Substitutions in a minibinder against a SpoIIAA-like protein

Target, a SpoIIAA-like protein from Flavobacteriaceae: MSCKALNSYLEPQIIKHYNLKIGDFYFFENFVLIEYAENAHISLLVLKTIMRVSKIFFPNSKPFGLIINKIHSFSTVPSDAFKLENELPNLVATAVVTWDSALSINFDLENHFFKKINRRLFPDIKTAETWIQAEVNAAKI

Starting minibinder, 66 residues: LIDVSKVIKDPVKRKAAEDYVAKALAKGYSDDQIDQFVALTAEVVKKNPDADVEIIEAIFDLFFAN

Modelled complex:
Amino acid sequence: MSCKALNSYLEPQIIKHYNLKIGDFYFFENFVLIEYAENAHISLLVLKTIMRVSKIFFPNSKPFGLIINKIHSFSTVPSDAFKLENELPNLVATAVVTWDSALSINFDLENHFFKKINRRLFPDIKTAETWIQAEVNAAKI
Amino acid sequence: LIDVSKVIKDPVKRKAAEDYVAKALAKGYSDDQIDQFVALTAEVVKKNPDADVEIIEAIFDLFFAN
Repeated sequence: MSCKALNSYLEPQIIKHYNLKIGDFYFFENFVLIEYAENAHISLLVLKTIMRVSKIFFPNSKPFGLIINKIHSFSTVPSDAFKLENELPNLVATAVVTWDSALSINFDLENHFFKKINRRLFPDIKTAETWIQAEVNAAKI
Repeated sequence: LIDVSKVIKDPVKRKAAEDYVAKALAKGYSDDQIDQFVALTAEVVKKNPDADVEIIEAIFDLFFAN
């Protein structure tokens, strides 16, 4: 079952929360957690804007991770993420939290477009955060 | 309401942000949401000085359209 970041052990660790029309963005010390809104369409322009917002918290020298908590249905263009990979040199890992096993086929297709960023599926926020923190810490060394 | 002229110094981006604030006011969005838009925009412009002015519309869309 999905759980929102606000109803999780992570809530007291949130540094900044943006409640936007496109979704909720939660910034933590080493990662950003995004919960896209129901039926959101994540265009290339949206992705570029998210990248620029992330620089507020993660300058280019600071490695960070991304957690996508899929509590709602949303759409992406899989090839758009590849176009941005070289523009995000300090994004080292992306965790996607979902309990829906059908998403594993779409996730594998999306991974075809990534060459640098390590990406994995997780059944819950806790296992995703544990992995993200390990990946970020390894990149700092 | 945050005074845009005090937080965005680039005159082109300042004008664009002011125009979008006026648009949000005309559409009836709350002062709190408009202040959040202005604050985030100011931080993004500060951290991304080379971004084109279109970043202002993109941030507005994150808040108010999608």

The site on the target has two parts. One is a strand carrying Y18 and L20, which runs into a loop at K21 and I22. The other is a helical surface that mixes nonpolar L45, V46, I50, V53 and I56 with T49 and the basic residues K48, R52 and K55. All structures and binding effects described here are computed, not measured. Each step alters the running best, which at first is the starting design.

Step 1 introduces N48Q in a binder loop, and the predicted interaction with the target benefits greatly. The starting design cannot be placed on the target with confidence, so N48 has no contacts to compare. Binder Q48 hydrogen-bonds to the backbone of target R52 and rests against target I56. Glutamine carries the same amide as asparagine on a chain one methylene longer, which plausibly brings both partners within reach. This variant becomes the running best.

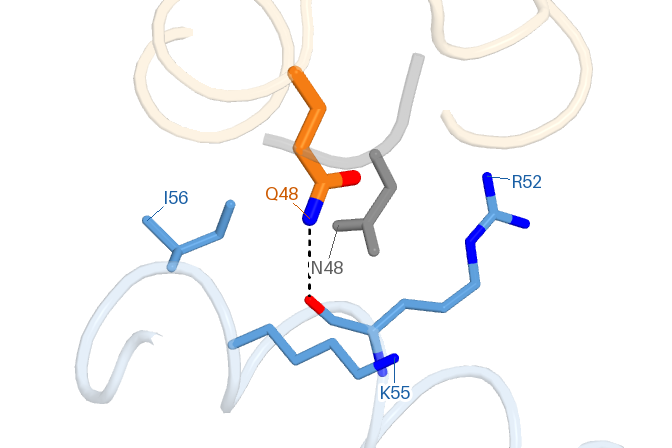
Binder substitution N48Q beside target R52, K55 and I56, with the old side chain in gray, the new one in orange and target residues in blue. Dashes in these pictures mark polar contacts in a single prediction; some don't hold up in repeat predictions, and the text doesn't count them.

Step 2 places D61I in binder helix 3. With this substitution present, the binder's hold is expected to loosen. D61 makes a backbone hydrogen bond with target K21, whereas I61 finds no lasting partner. Elsewhere, binder L62 gains contact with target V46, and binder Q36 leaves target Y18. In this background the added nonpolar contact apparently does not offset the losses, and D61 stays.

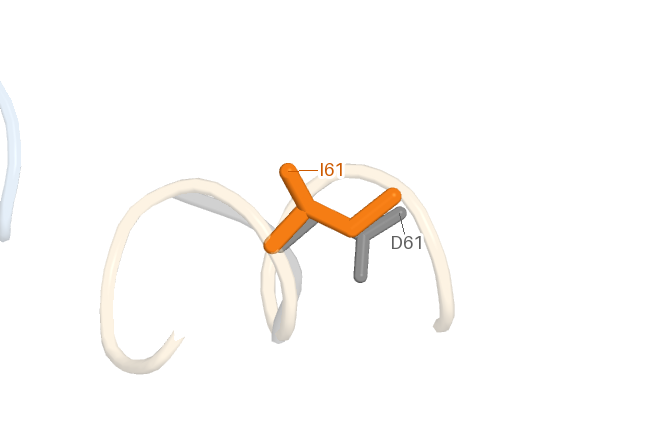
Binder substitution D61I, with no target residue near enough to be drawn.

Once L40I is made in helix 2, in step 3, the binder is predicted to grip far more loosely than the running best does. L40 lies against target Y18 and V53, bridging the strand and the helical surface, and the variant has no reliable binding geometry. Isoleucine is just as large but branches nearer the backbone, so the shape of the side chain probably matters here. L40 is kept.

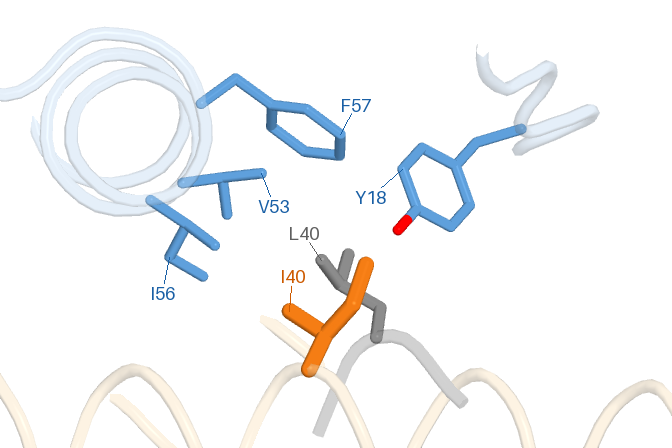
Binder substitution L40I with target Y18, V53, I56 and F57.

According to the structural model, Q33E in helix 2, step 4, sharply decreases binding. Q33 hydrogen-bonds to the backbone of target N19, while the variant cannot be confidently positioned. Glutamate adds a negative charge and lacks the amide's hydrogen-bond donor, which may be costly while the design relies on that bond. The substitution is dropped.

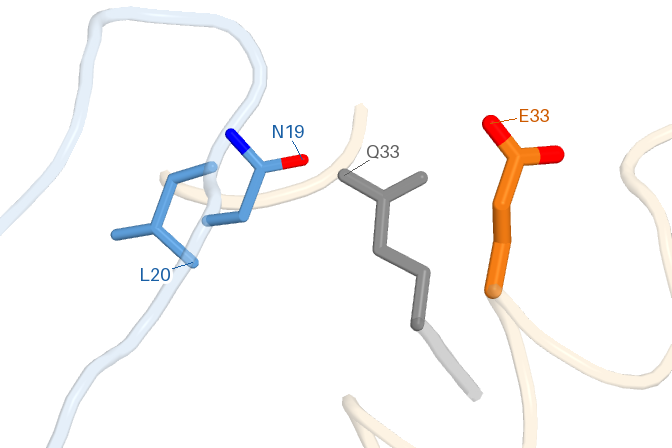
Binder substitution Q33E with target N19 and L20.

Step 5 combines Q33D, I59L and F63Y, and according to the prediction this variant binds far worse than the running best. Beforehand, Q33 bonds to target N19, while in helix 3 I59 grazes target T49 and F63 sits against target Y18 and L20. Afterwards no dependable arrangement emerges. Removing the amide or bringing a hydroxyl to a nonpolar patch could each contribute, but the effects cannot be separated. None is carried forward.

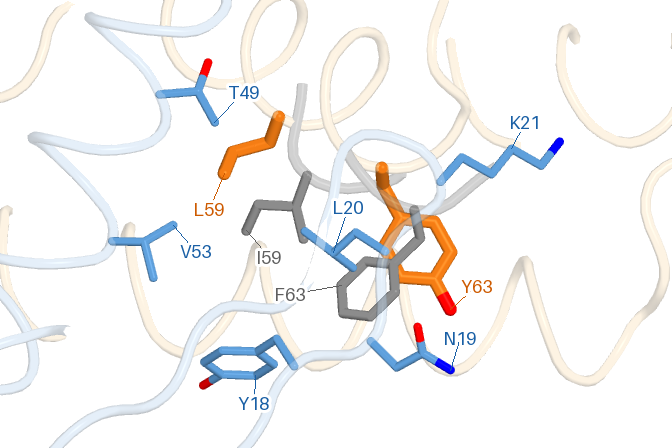
Binder substitutions F63Y and I59L with target Y18, N19, L20, K21, T49 and V53.

Step 6 puts I55P, A58L and F63H into helix 3, and the modelled interaction suffers badly. In the running best, I55 meets target R52, A58 meets target T49, and F63 covers target Y18 and L20; the variant's placement is uncertain. Proline can disrupt a helix, leucine may crowd a space that fits alanine, and histidine is more polar than phenylalanine. Any of these could be responsible, and all are discarded.

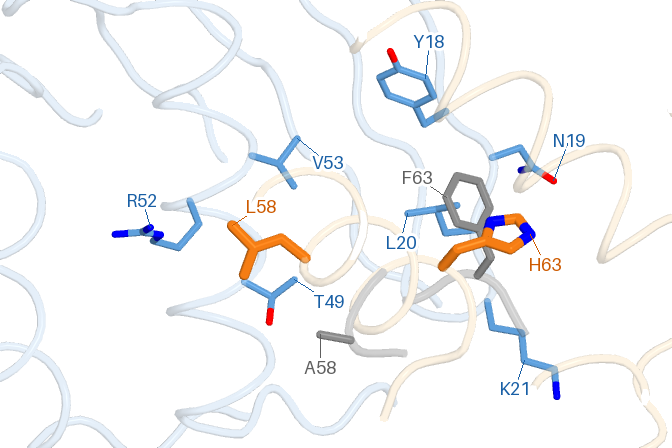
Binder substitutions F63H and A58L among target residues including Y18, L20, T49 and R52.

Step 7 makes E57R, A58G and D61I, also in helix 3. Provided all three are present, the binder's hold is predicted to tighten considerably. E57 has no stable contact, whereas R57 lies against target L45. G58 exchanges alanine's packing on target T49 for light contact with target L45 and T49, and I61 gives up the bond with target K21 to brush target L45 and V46. Binder Q48 adds a hydrogen bond to target R52 and packs against target R52 and K55. Binder Q33 and Q36 lose their bonds to the target N19 backbone, and Q36 leaves target Y18.

The interface thus seems to shift toward the helical surface. Since D61I alone is unfavorable, its companions either outweigh it or change its setting, and no single substitution can be credited. All three join N48Q in the running best.

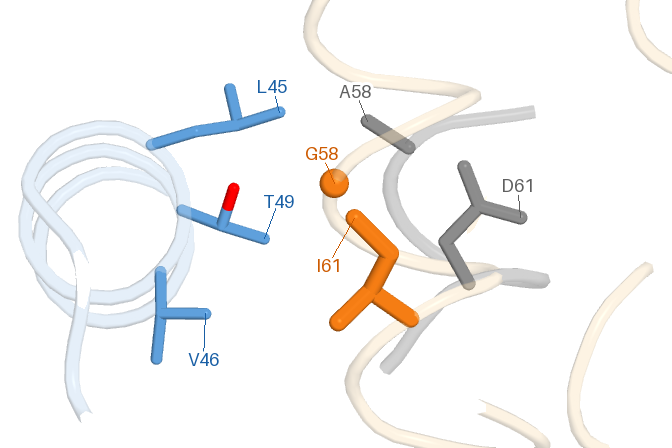
Binder substitutions A58G and D61I with target L45, V46 and T49.

Once F64L is made at the end of helix 3, in step 8, the binder is expected to grip much more loosely than the running best does. Both side chains only skim target K21, but binder I59 loses its packing against target T49. The phenyl ring may therefore help position the helix from outside the main contact area. F64 is retained.

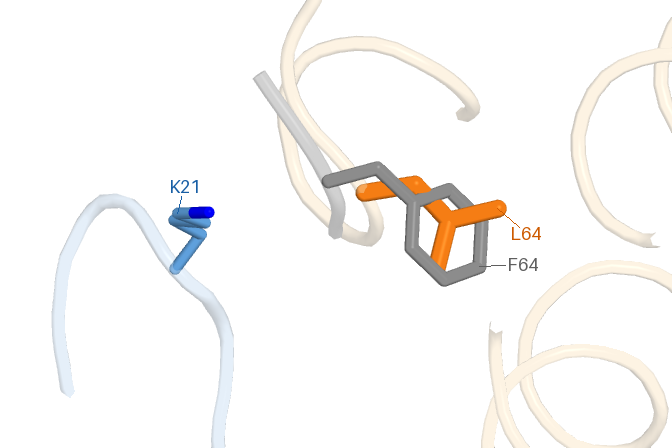
Binder substitution F64L with target K21.

Step 9 brings together L25E, Q33E and F60Y, which according to the structural model leave binding essentially unaffected. Binder positions 25, in helix 1, and 60, in helix 3, make no persistent target contact before or after. Q33 now only grazes target N19, and E33 loses that touch. The contrast with step 4 suggests that glutamate is tolerated once the bond to N19 is gone, although its companions could be compensating. The running best is unchanged.

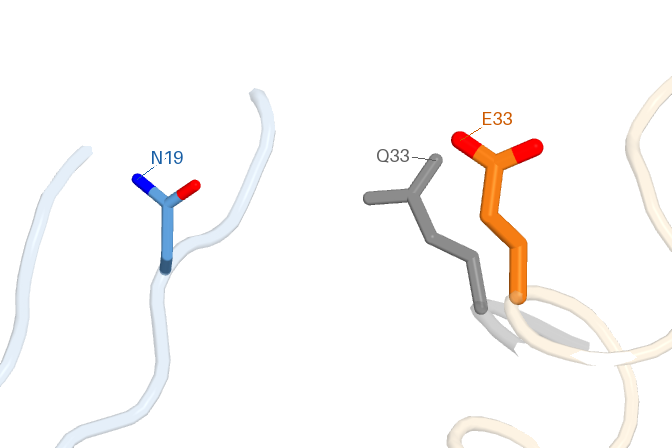
Binder substitution Q33E with target N19.

In step 10, the A51G variant is predicted to bind far worse than the running best. A51, in a binder loop, rests against target R52, which glycine hardly reaches. The salt bridge between binder D50 and target R52 also disappears, as does the packing of binder Q48 on target K55 and binder I59 on target T49. Removing the methyl group probably both costs a contact and loosens the loop. A51 stays.

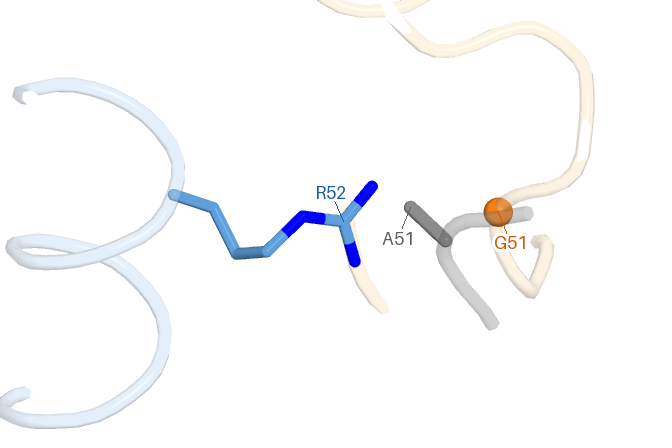
Binder substitution A51G with target R52.

Step 11 introduces F64Y, and the computed interaction suffers. Tyrosine, like phenylalanine, makes only glancing contact with target K21, so the contacts do not explain the result. Taken with F64L, it suggests that neither an aromatic ring nor a nonpolar side chain is enough in itself to match phenylalanine. F64 is again kept.

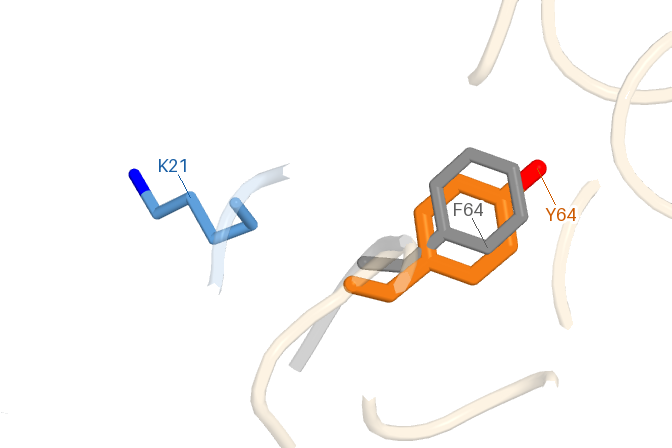
Binder substitution F64Y with target K21.

With L62V, F63Y and A65K present, in step 12, the binder's hold is expected to loosen markedly. V62 keeps leucine's packing on target L20, I22 and T49 and its backbone bonds with target K21 and I22, and adds target V46. Y63 still meets target L20 but loses the backbone bond with target K21. K65, in the terminal loop, brushes target I22 as well as K21, while binder I59 leaves target T49. The lost bond and packing may outweigh the additions, though no one substitution can be blamed. All are dropped.

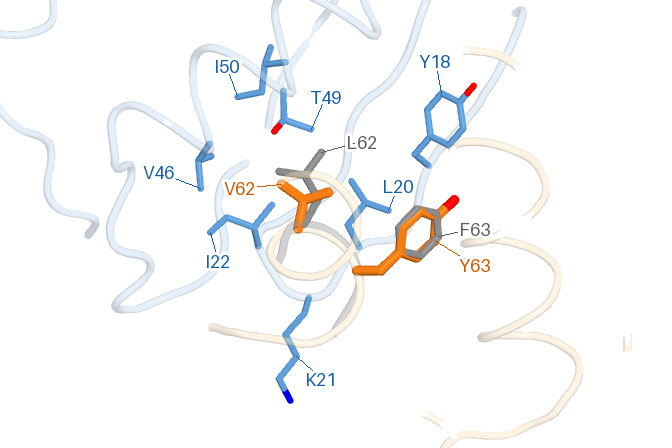
Binder substitutions L62V and F63Y among target residues including L20, K21, I22, V46 and T49.

Once E54M, I55N and R57W are made in helix 3, in step 13, the modelled grip is far looser than that of the running best. Beforehand, E54 and R57 lie against target L45, and I55 against target T49 and R52; afterwards the binder has no trustworthy placement. A polar asparagine may be a poor replacement for packed isoleucine, and tryptophan may be too bulky, but the cause is not isolated. The running best stands.

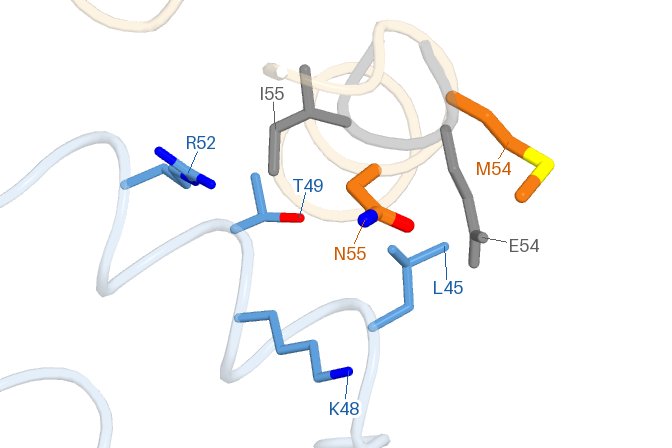
Binder substitutions I55N and E54M, with the variant laid onto the earlier design's pose, beside target L45, K48, T49 and R52.

According to the structural model, Q33H in step 14 decreases binding. Both residues barely reach target N19, and the one contact lost is elsewhere, between binder Q48 and target K55. The local contacts offer no clear reason. Q33 is retained.

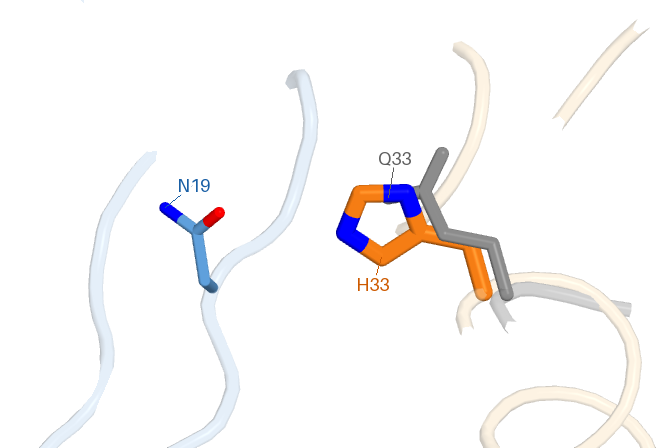
Binder substitution Q33H with target N19.

In step 15, the prediction has the K46R variant binding about as well as the running best. Neither side chain at this helix 2 position engages the target steadily, and both are positively charged, which probably accounts for the tolerance. K46 stays.

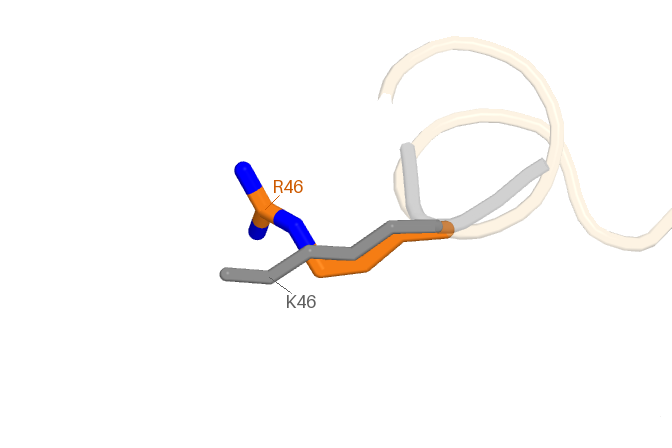
Binder substitution K46R, with no target residue close enough to be drawn.

Step 16 places A65G in the binder's terminal loop, and the predicted interaction benefits. Alanine and glycine both touch target K21 only lightly. Binder V44 gains packing on target I56, while binder Q48, A51 and I55 lose theirs on target K55, R52 and T49, respectively. A more flexible end may let the binder settle differently, but the contacts alone do not explain the gain. A65G is carried forward.

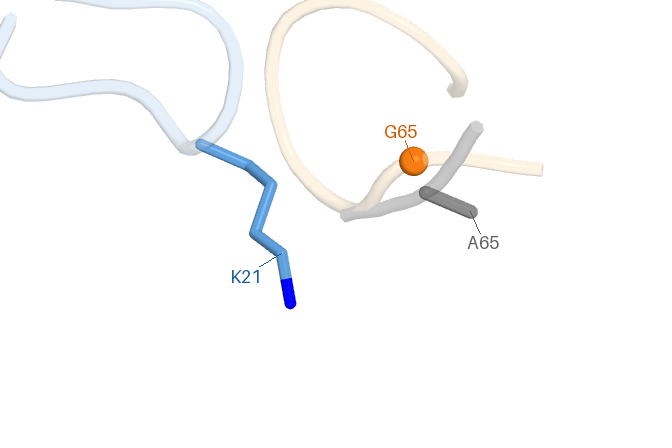
Binder substitution A65G with target K21.

The best design overall carries N48Q, E57R, A58G, D61I and A65G. It has a confidently modelled interface and is predicted to bind far better than the start.

Its sequence: LIDVSKVIKDPVKRKAAEDYVAKALAKGYSDDQIDQFVALTAEVVKKQPDADVEIIRGIFILFFGN

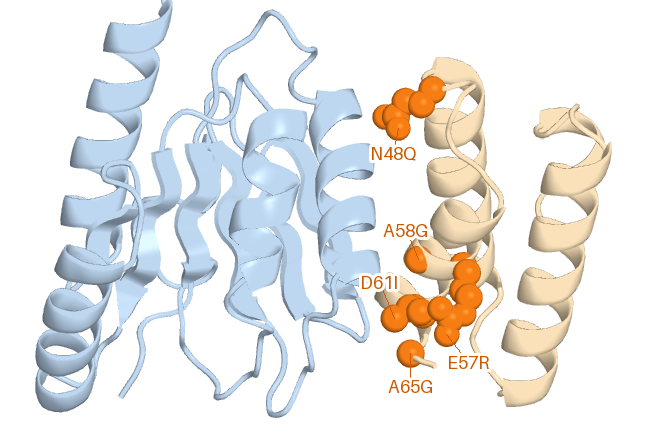
The whole final complex, with the target in pale blue, the binder in pale orange and the side chains that differ from the start as orange spheres.

Against this target, the predictions favor a binder that covers both parts of the site with closely fitting nonpolar side chains. Leucine at binder position 40 bridges target Y18 and V53. Binder L62 lies on target L20, I22 and T49, and F63 on target L20, while their backbones pair with the target's K21–I22 loop. On the helical surface, binder E43 and V44 meet target I56, I59 meets target T49, and the long side chains of E54 and R57 meet target L45. Target R52 is the polar focus, taking hydrogen bonds from binder Q48, a salt bridge from D50 and packing from I55.

In the binder, the predictions also favor glutamine over asparagine at 48, R57, G58 and I61 as a set, and glycine at 65. They favor keeping Q33, A51 and F64, even though these are not main contacts in the final interface. They disfavor isoleucine at 40, glycine at 51 and D61I on its own. More tentatively, because these appear only in combinations, they disfavor a more polar ring at 63 and proline or asparagine at 55.